Side-chain swaps in a nanobody against a sigma-70 region 4 protein

The target is an RNA polymerase sigma factor 70 region 4 type 2 domain-containing protein from Bacillota: MGLLQHGETIHPVLDSLCIRTIYNFSYRLSGDRKVAEGVTEEVLLMHLAHQEDDVFLLKHAWEDFLKYDGCLESTGEDRVQQALLALDPELRCAVILRDVLGCSYQEISLILDKSETEVAHLISKGRRGLGKS

The starting binder is a 123-residue nanobody (VHH): QVQLVETGGGLVQAGGSLRLSCAASGSTDRVPAMGWFRQAPGKEREFVATIGRITGSAYYADSVKGRFTISRDNGKNMVYLQMHSLKPEDTAIYYCAAFETYNGRDVEGVDYWGQGTQVTVSS

Here is the predicted structure of the unmutated complex.
């Protein structure tokens, strides 16, 4: 990507990868486009203010998503997305962090505030849940 | 076992711009963060910028904030440092760095170093 080509915007903006990654994470958690947009916006405003690392951003996205749990409007057309939504939220989050985003067990441990042993159990259980879909 | 190779250094006049590149190879999927450090003549190596592997979130030293931009190409294991408004004080050897455990910001936390590339800013 080059510099923005001027007009009224001459400063660097947030990297589009960061925006897409937070959105993808939030969408896979919720299956709800409006929830994913809301979580992404709030997390990125925080990042602009504080320049947070990967773990902190993903942890905040997870915590913010939980505020919407029970209010989701998912279309669920994608079989993989439907299988994810059938998992309990912690199992879903662990599998997404590991298998979609490529986070290490240590990173997931920090995001979910659980031991690496607990993370391993969540991932194993979540993967078994997806295999039945 | 990560290898880092920097390119893009050179001589530039004050106020100018330069873009450094770092190519990473080896076991890069286990490196949560990469970044840049620099060492001016007679001084200790200091943090410049770091970028996260997963989200691409970036953190900068106060001395370069607003003038330097770190970025990465996900598919190519490349990390870049775009430098604008360069000052003679930016003259240093710039080192690419990789971290195995965290987004690190100090020298002791770096697990892999590149060979360095010289940036010289003349007045």
């Amino acid at each position: 990507m080059g510099l923005l080509q001027h007009g009224e915007t001459i400063h660097p903006v947030l990297d589009s990868l960061c925006i897409r990654t937070i959105y993808n994470f939030s969408y896979r958690l919720s299956g709800d486009r409006k929830v994913a947009e809301g979580v992404t916006e709030e997390v990125l405003l925080m990042h602009l203010a504080h320049q947070e690392d990967d773990v902190f951003l993903l942890k905040h996205a997870w915590e913010d998503f939980l505020k919407y749990d029970g209010c989701l409007e998912s279309t669920g057309e994608d079989r993989v997305q439907q299988a994810l939504l059938a998992l309990d939220p912690e199992l879903r989050c662990a599998v997404i962090l590991r298998d979609v985003l490529g986070c290490s067990y240590q990173e997931i441990s920090l995001i979910l505030d659980k031991s690496e042993t607990e993370v391993a159990h969540l991932i194993s259980k979540g993967r078994r849940g997806l295999g039945k879909s | 076992q990560v290898q880092l190779v920097e390119t893009g250094g050179g001589l530039v006049q004050a106020g100018g711009s330069l873009r450094l590149s770092c190519a990473a190879s080896g076991s890069t999927d286990r490196v949560p963060a990469m970044g840049w450090f620099r060492q001016a003549p007679g001084k200790e190596r200091e943090f410049v910028a770091t970028i996260g592997r997963i989200t691409g979130s970036a953190y900068y030293a106060d001395s370069v904030k607003g003038r330097f931009t770190i970025s990465r190409d996900n598919g190519k294991n490349m990390v870049y440092l775009q430098m604008h408004s360069l000052k003679p004080e930016d003259t240093a050897i710039y080192y690419c760095a990789a971290f195995e455990t965290y987004n690190g910001r100090d020298v002791e936390g770096v697990d892999y170093w590149g060979q360095g590339t010289q940036v010289t800013v003349s007045s």

The site spans a short target strand, I10 to P12, and several helices and loops. It mixes nonpolar residues such as I22, V55 and L57 with acidic ones such as D53, D54 and E107. Numbering is sequential along each chain and follows no antibody scheme. All structures and binding outcomes are computed rather than measured.

1. With T55->I and A58->L in CDR2 and T101->P in CDR3, predicted binding rises. The starting design has no reliable placement, but this variant docks. Binder I55 lies against target C18, T21, I22, D54 and L57, with a backbone hydrogen bond to D54. The binder L58 backbone bonds to target H47, while P101 makes no lasting contact. Isoleucine plausibly suits its largely nonpolar surroundings, although the swaps are not separated here. All three carry forward in the current lead.

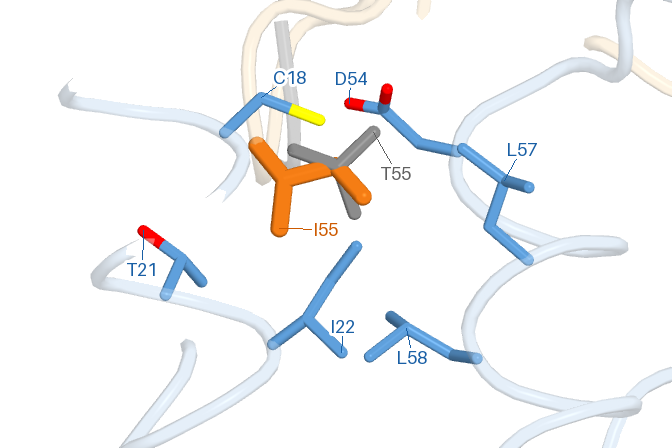
T55->I beside target C18, T21, I22 and L57, with the old side chain gray, the new one orange and target residues blue. Each close-up shows one of several predicted models, with close polar atoms joined by dashes; some don't hold up in repeat predictions, and the text doesn't count them.

2. Relative to the current lead, S57->D, P101->Y and R105->H greatly weaken the predicted association. In the lead, binder S57 hydrogen-bonds to target D54, binder R105 grazes target Q51, and binder P101 has no stable partner. The variant cannot be placed reliably. Repulsion between the new aspartate and target D54 is one possible cause.

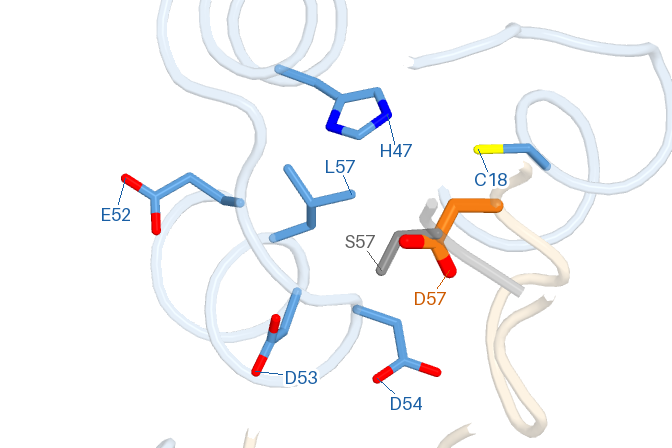
S57->D beside target E52, D53 and D54.

3. The complex bearing I55->P, S57->M and P101->Y is likely far looser than the current lead's. No dependable binding mode remains. Proline removes the backbone NH and much of the reach of binder I55, while methionine lacks the serine hydroxyl that bonds to target D54. Either could matter, as could the tyrosine.

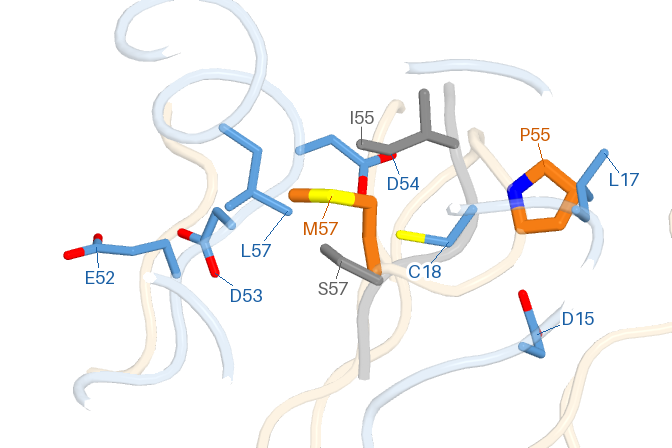
I55->P and S57->M overlaid on the lead's pose, near target C18, D54 and L57.

4. Given G104->R in CDR3, predicted binding rises. The glycine brushes target D53 and the arginine holds no steady contact, so direct contacts do not explain the gain. Elsewhere, binder F47 and Y59 now meet target I10, and binder L58 pairs backbones with target V13, while binder S57 loses its bond to the target D54 backbone. This variant becomes the current lead.

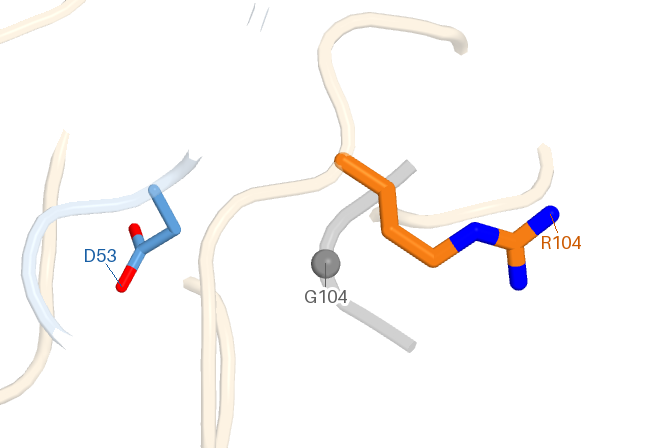
G104->R beside target D53.

5. Relative to the current lead, D106->S in CDR3 leaves the predicted association about the same. The aspartate rests against target Q5, which serine only skims, and binder R105 gains contact with target I10. The acidic side chain appears dispensable, but the swap is not kept.

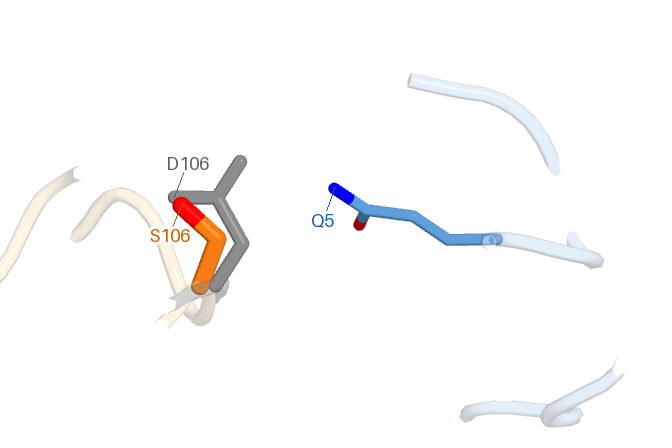
D106->S beside target Q5.

6. The complex bearing R53->V in CDR2 is likely far looser than the current lead's. Binder R53 forms a salt bridge with target E107 and hydrogen-bonds to the target G102 backbone, while its own backbone bonds to target D54. Valine retains only a glancing contact with D54, and binder N103 trades packing for a hydrogen bond at target D53. Arginine's reach and charge probably both matter.

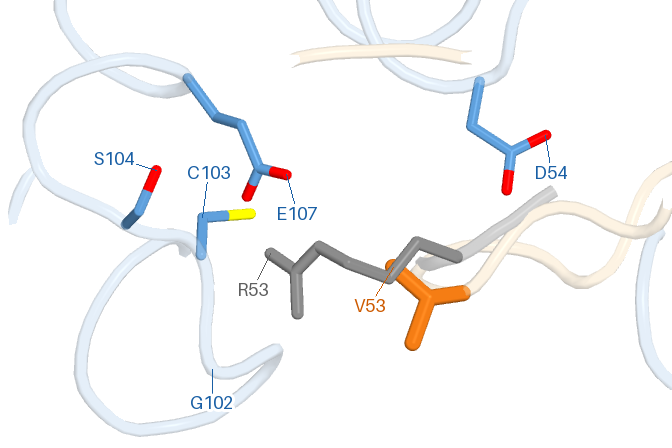
R53->V beside target D54, G102 and E107.

7. With G52->L in CDR2, predicted binding drops sharply. The glycine makes slight contact with target D54, and the variant finds no convincing pose. Leucine may crowd this spot or disturb a loop shape that glycine permits.

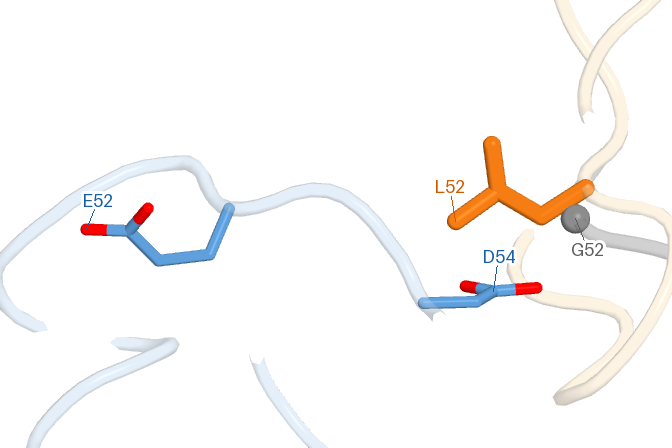
G52->L beside target E52 and D54.

8. Compared with the current lead, R30->T, G52->F and N103->K greatly weaken the modelled association. In the lead, binder R30 in CDR1 contacts target S104 and forms a salt bridge with E107, while binder N103 packs and hydrogen-bonds at target D53. The variant has no reliable placement. Bulk at binder position 52 is again suspect, but its effect is not isolated.

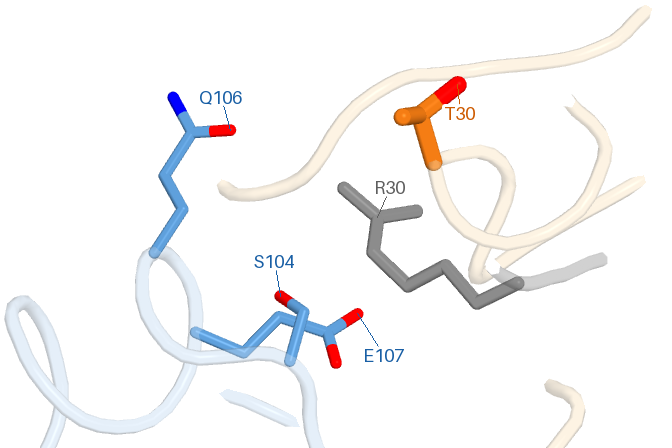
R30->T overlaid on the lead's pose, near target S104, Q106 and E107.

9. The complex bearing G56->V, S57->N and L58->Y is likely far looser than the current lead's. Beforehand, binder G56 and S57 hydrogen-bond to target D54, and binder L58 meets target V13 through both backbone and side chain. Afterwards, docking is uncertain. Enlarging three consecutive residues may distort this closely fitted part of CDR2.

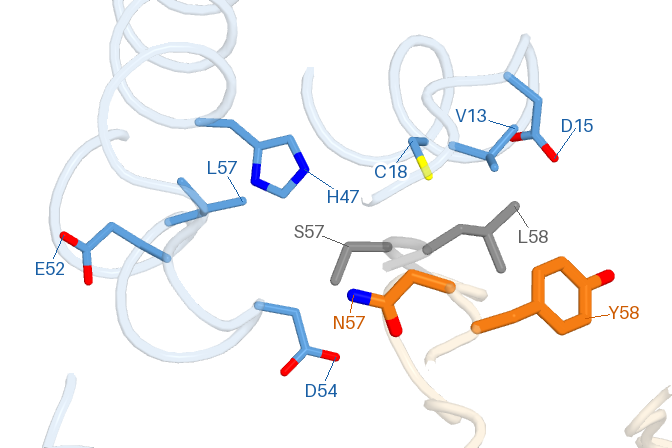
L58->Y and S57->N beside target V13, D15 and D54.

10. Given I55->K, predicted binding falls steeply. The isoleucine nestles among target C18, T21, I22, D54, L57 and L58, whereas the lysine variant has no settled pose. Burying a charge in this mostly nonpolar pocket is probably costly.

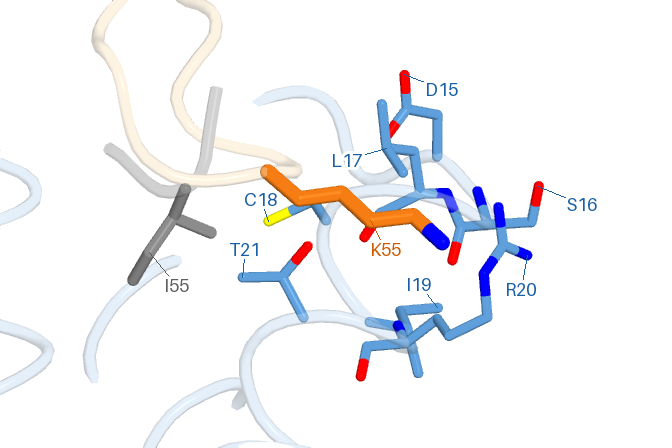
I55->K overlaid on the lead's pose, near target L17, C18 and T21.

11. Relative to the current lead, I55->T greatly weakens the predicted association. Restoring the starting residue is enough to lose reliable docking, which isolates the value of binder I55. Threonine is also branched, but is presumably too short and polar for the pocket.

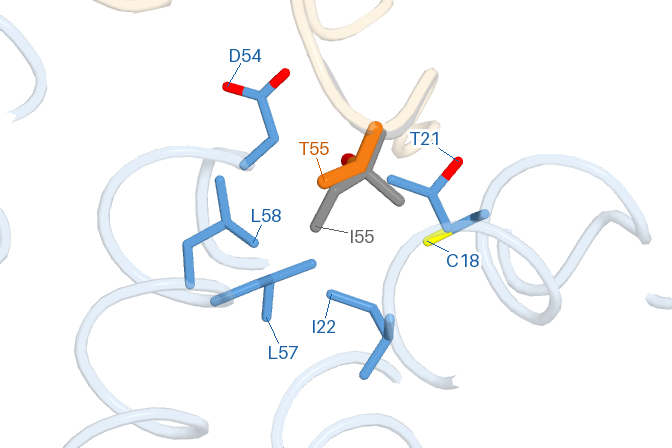
I55->T beside target C18, I22, L57 and L58.

12. The complex bearing I55->S is likely much looser than the current lead's. Serine offers even less nonpolar surface to replace the isoleucine's packing, and no trustworthy pose emerges. Together with the lysine and threonine variants, this suggests that the pocket needs hydrophobic bulk.

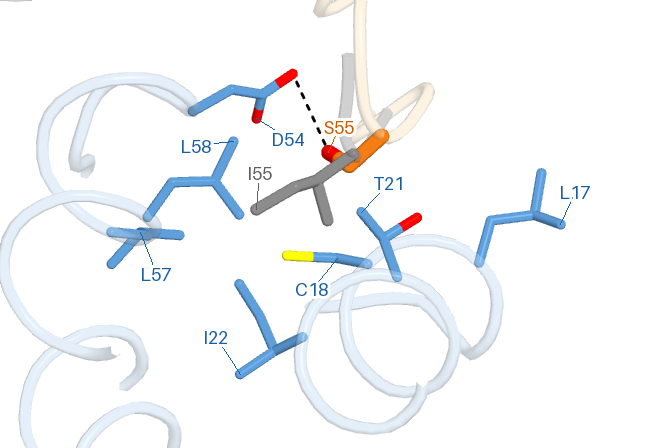
I55->S beside target C18, T21, I22 and L57.

13. With R105->W in CDR3, predicted binding rises markedly. The arginine lies against target Q51 and bonds to its backbone, while its own backbone bonds to target Q5. Tryptophan instead spreads across target I10, Q51 and D53, and its broad ring probably covers this surface better. Binder D29 and Y59 gain hydrogen bonds to target S104 and H50, respectively, and binder P32 meets target V55. Binder Y102 and N103 give up contacts with target D53. This variant becomes the current lead.

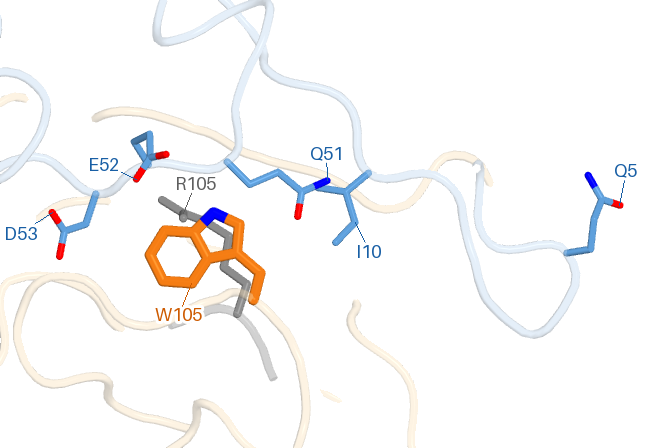
R105->W beside target I10, Q51 and D53.

14. Against the current lead, G52->N greatly weakens the computed association. The glycine's light contact with target D54 gives way to an uncertain placement. A polar side chain fares as poorly as leucine, which points to limited space or backbone geometry.

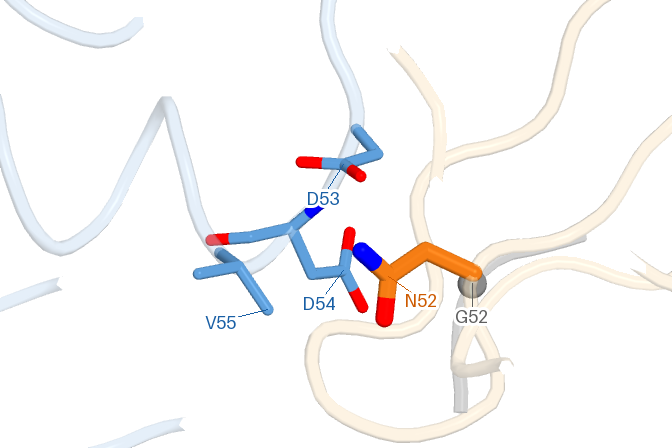
G52->N overlaid on the lead's pose, near target D53, D54 and V55.

15. The complex bearing binder L58->T is likely far looser than the current lead's. Threonine preserves the backbone pairing with target V13 but loses leucine's packing against V13 and D15. Binder I55 also loses contact with target T21. The backbone bond alone therefore seems insufficient.

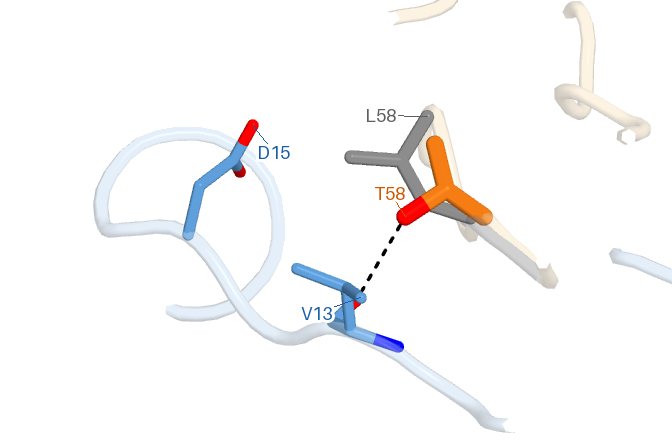
Binder L58->T beside target V13 and D15.

16. Given P32->N, G56->L and Y102->W, predicted binding drops. Binder position 32 exchanges packing against target V55 for a hydrogen bond to E107. Binder L56 keeps the backbone bond to target D54 and reaches L17. Binder W102 retains the tyrosine's contacts with target D53, V55, F56 and L110 and adds K59, but binder W105 leaves target I10. The lost packing may outweigh the additions, though no single swap can be blamed.

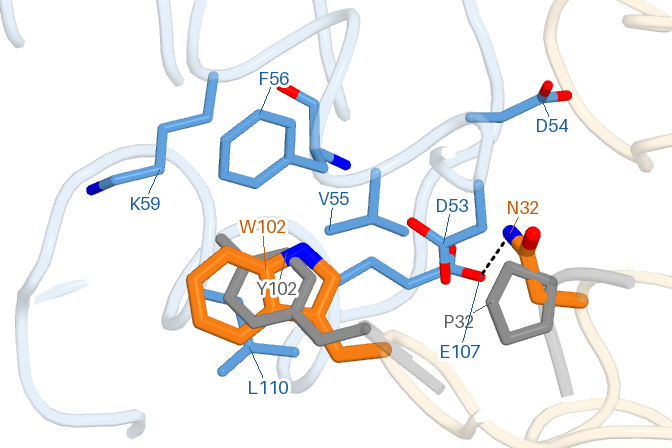
Y102->W and P32->N beside target V55, F56, K59 and E107.

The best design is variant 13, which carries T55->I, A58->L, T101->P, G104->R and R105->W. It has a confidently modelled interface and is predicted to bind far better than the start: QVQLVETGGGLVQAGGSLRLSCAASGSTDRVPAMGWFRQAPGKEREFVATIGRIIGSLYYADSVKGRFTISRDNGKNMVYLQMHSLKPEDTAIYYCAAFEPYNRWDVEGVDYWGQGTQVTVSS

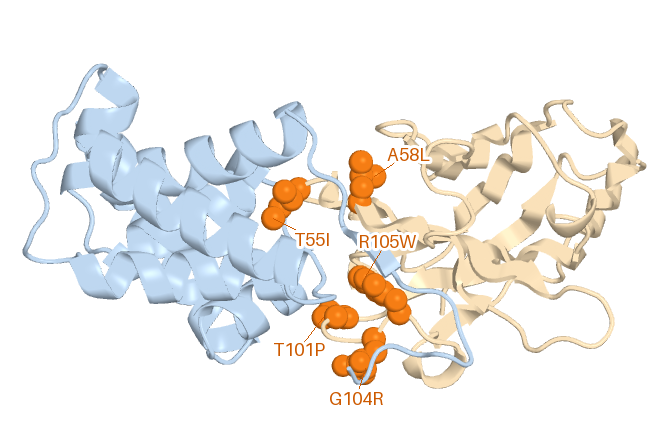
The final complex, with the target pale blue, the binder pale orange and side chains that differ from the start as orange spheres.

The predictions favor an interface centered on CDR2. They prefer hydrophobic isoleucine at binder position 55, in the pocket around target I22 and L57, and leucine at binder position 58, against target V13. Binder position 53 suits a long, positive side chain that reaches target E107, and binder position 52 suits glycine. The binder backbone from 53 to 57 and the S57 hydroxyl hydrogen-bond to target D54.

In CDR3, the predictions favor tryptophan at 105, across target I10, Q51 and D53. Binder P101 and Y102 cover target V55 and L110, and binder Y59, Y60 and D62 run along the target strand, although no single swap tests those roles. The changes to avoid, on these predictions, are polar or charged residues at binder position 55, larger residues at 52, and shorter ones that give up the salt bridge at 53 or the packing at 58.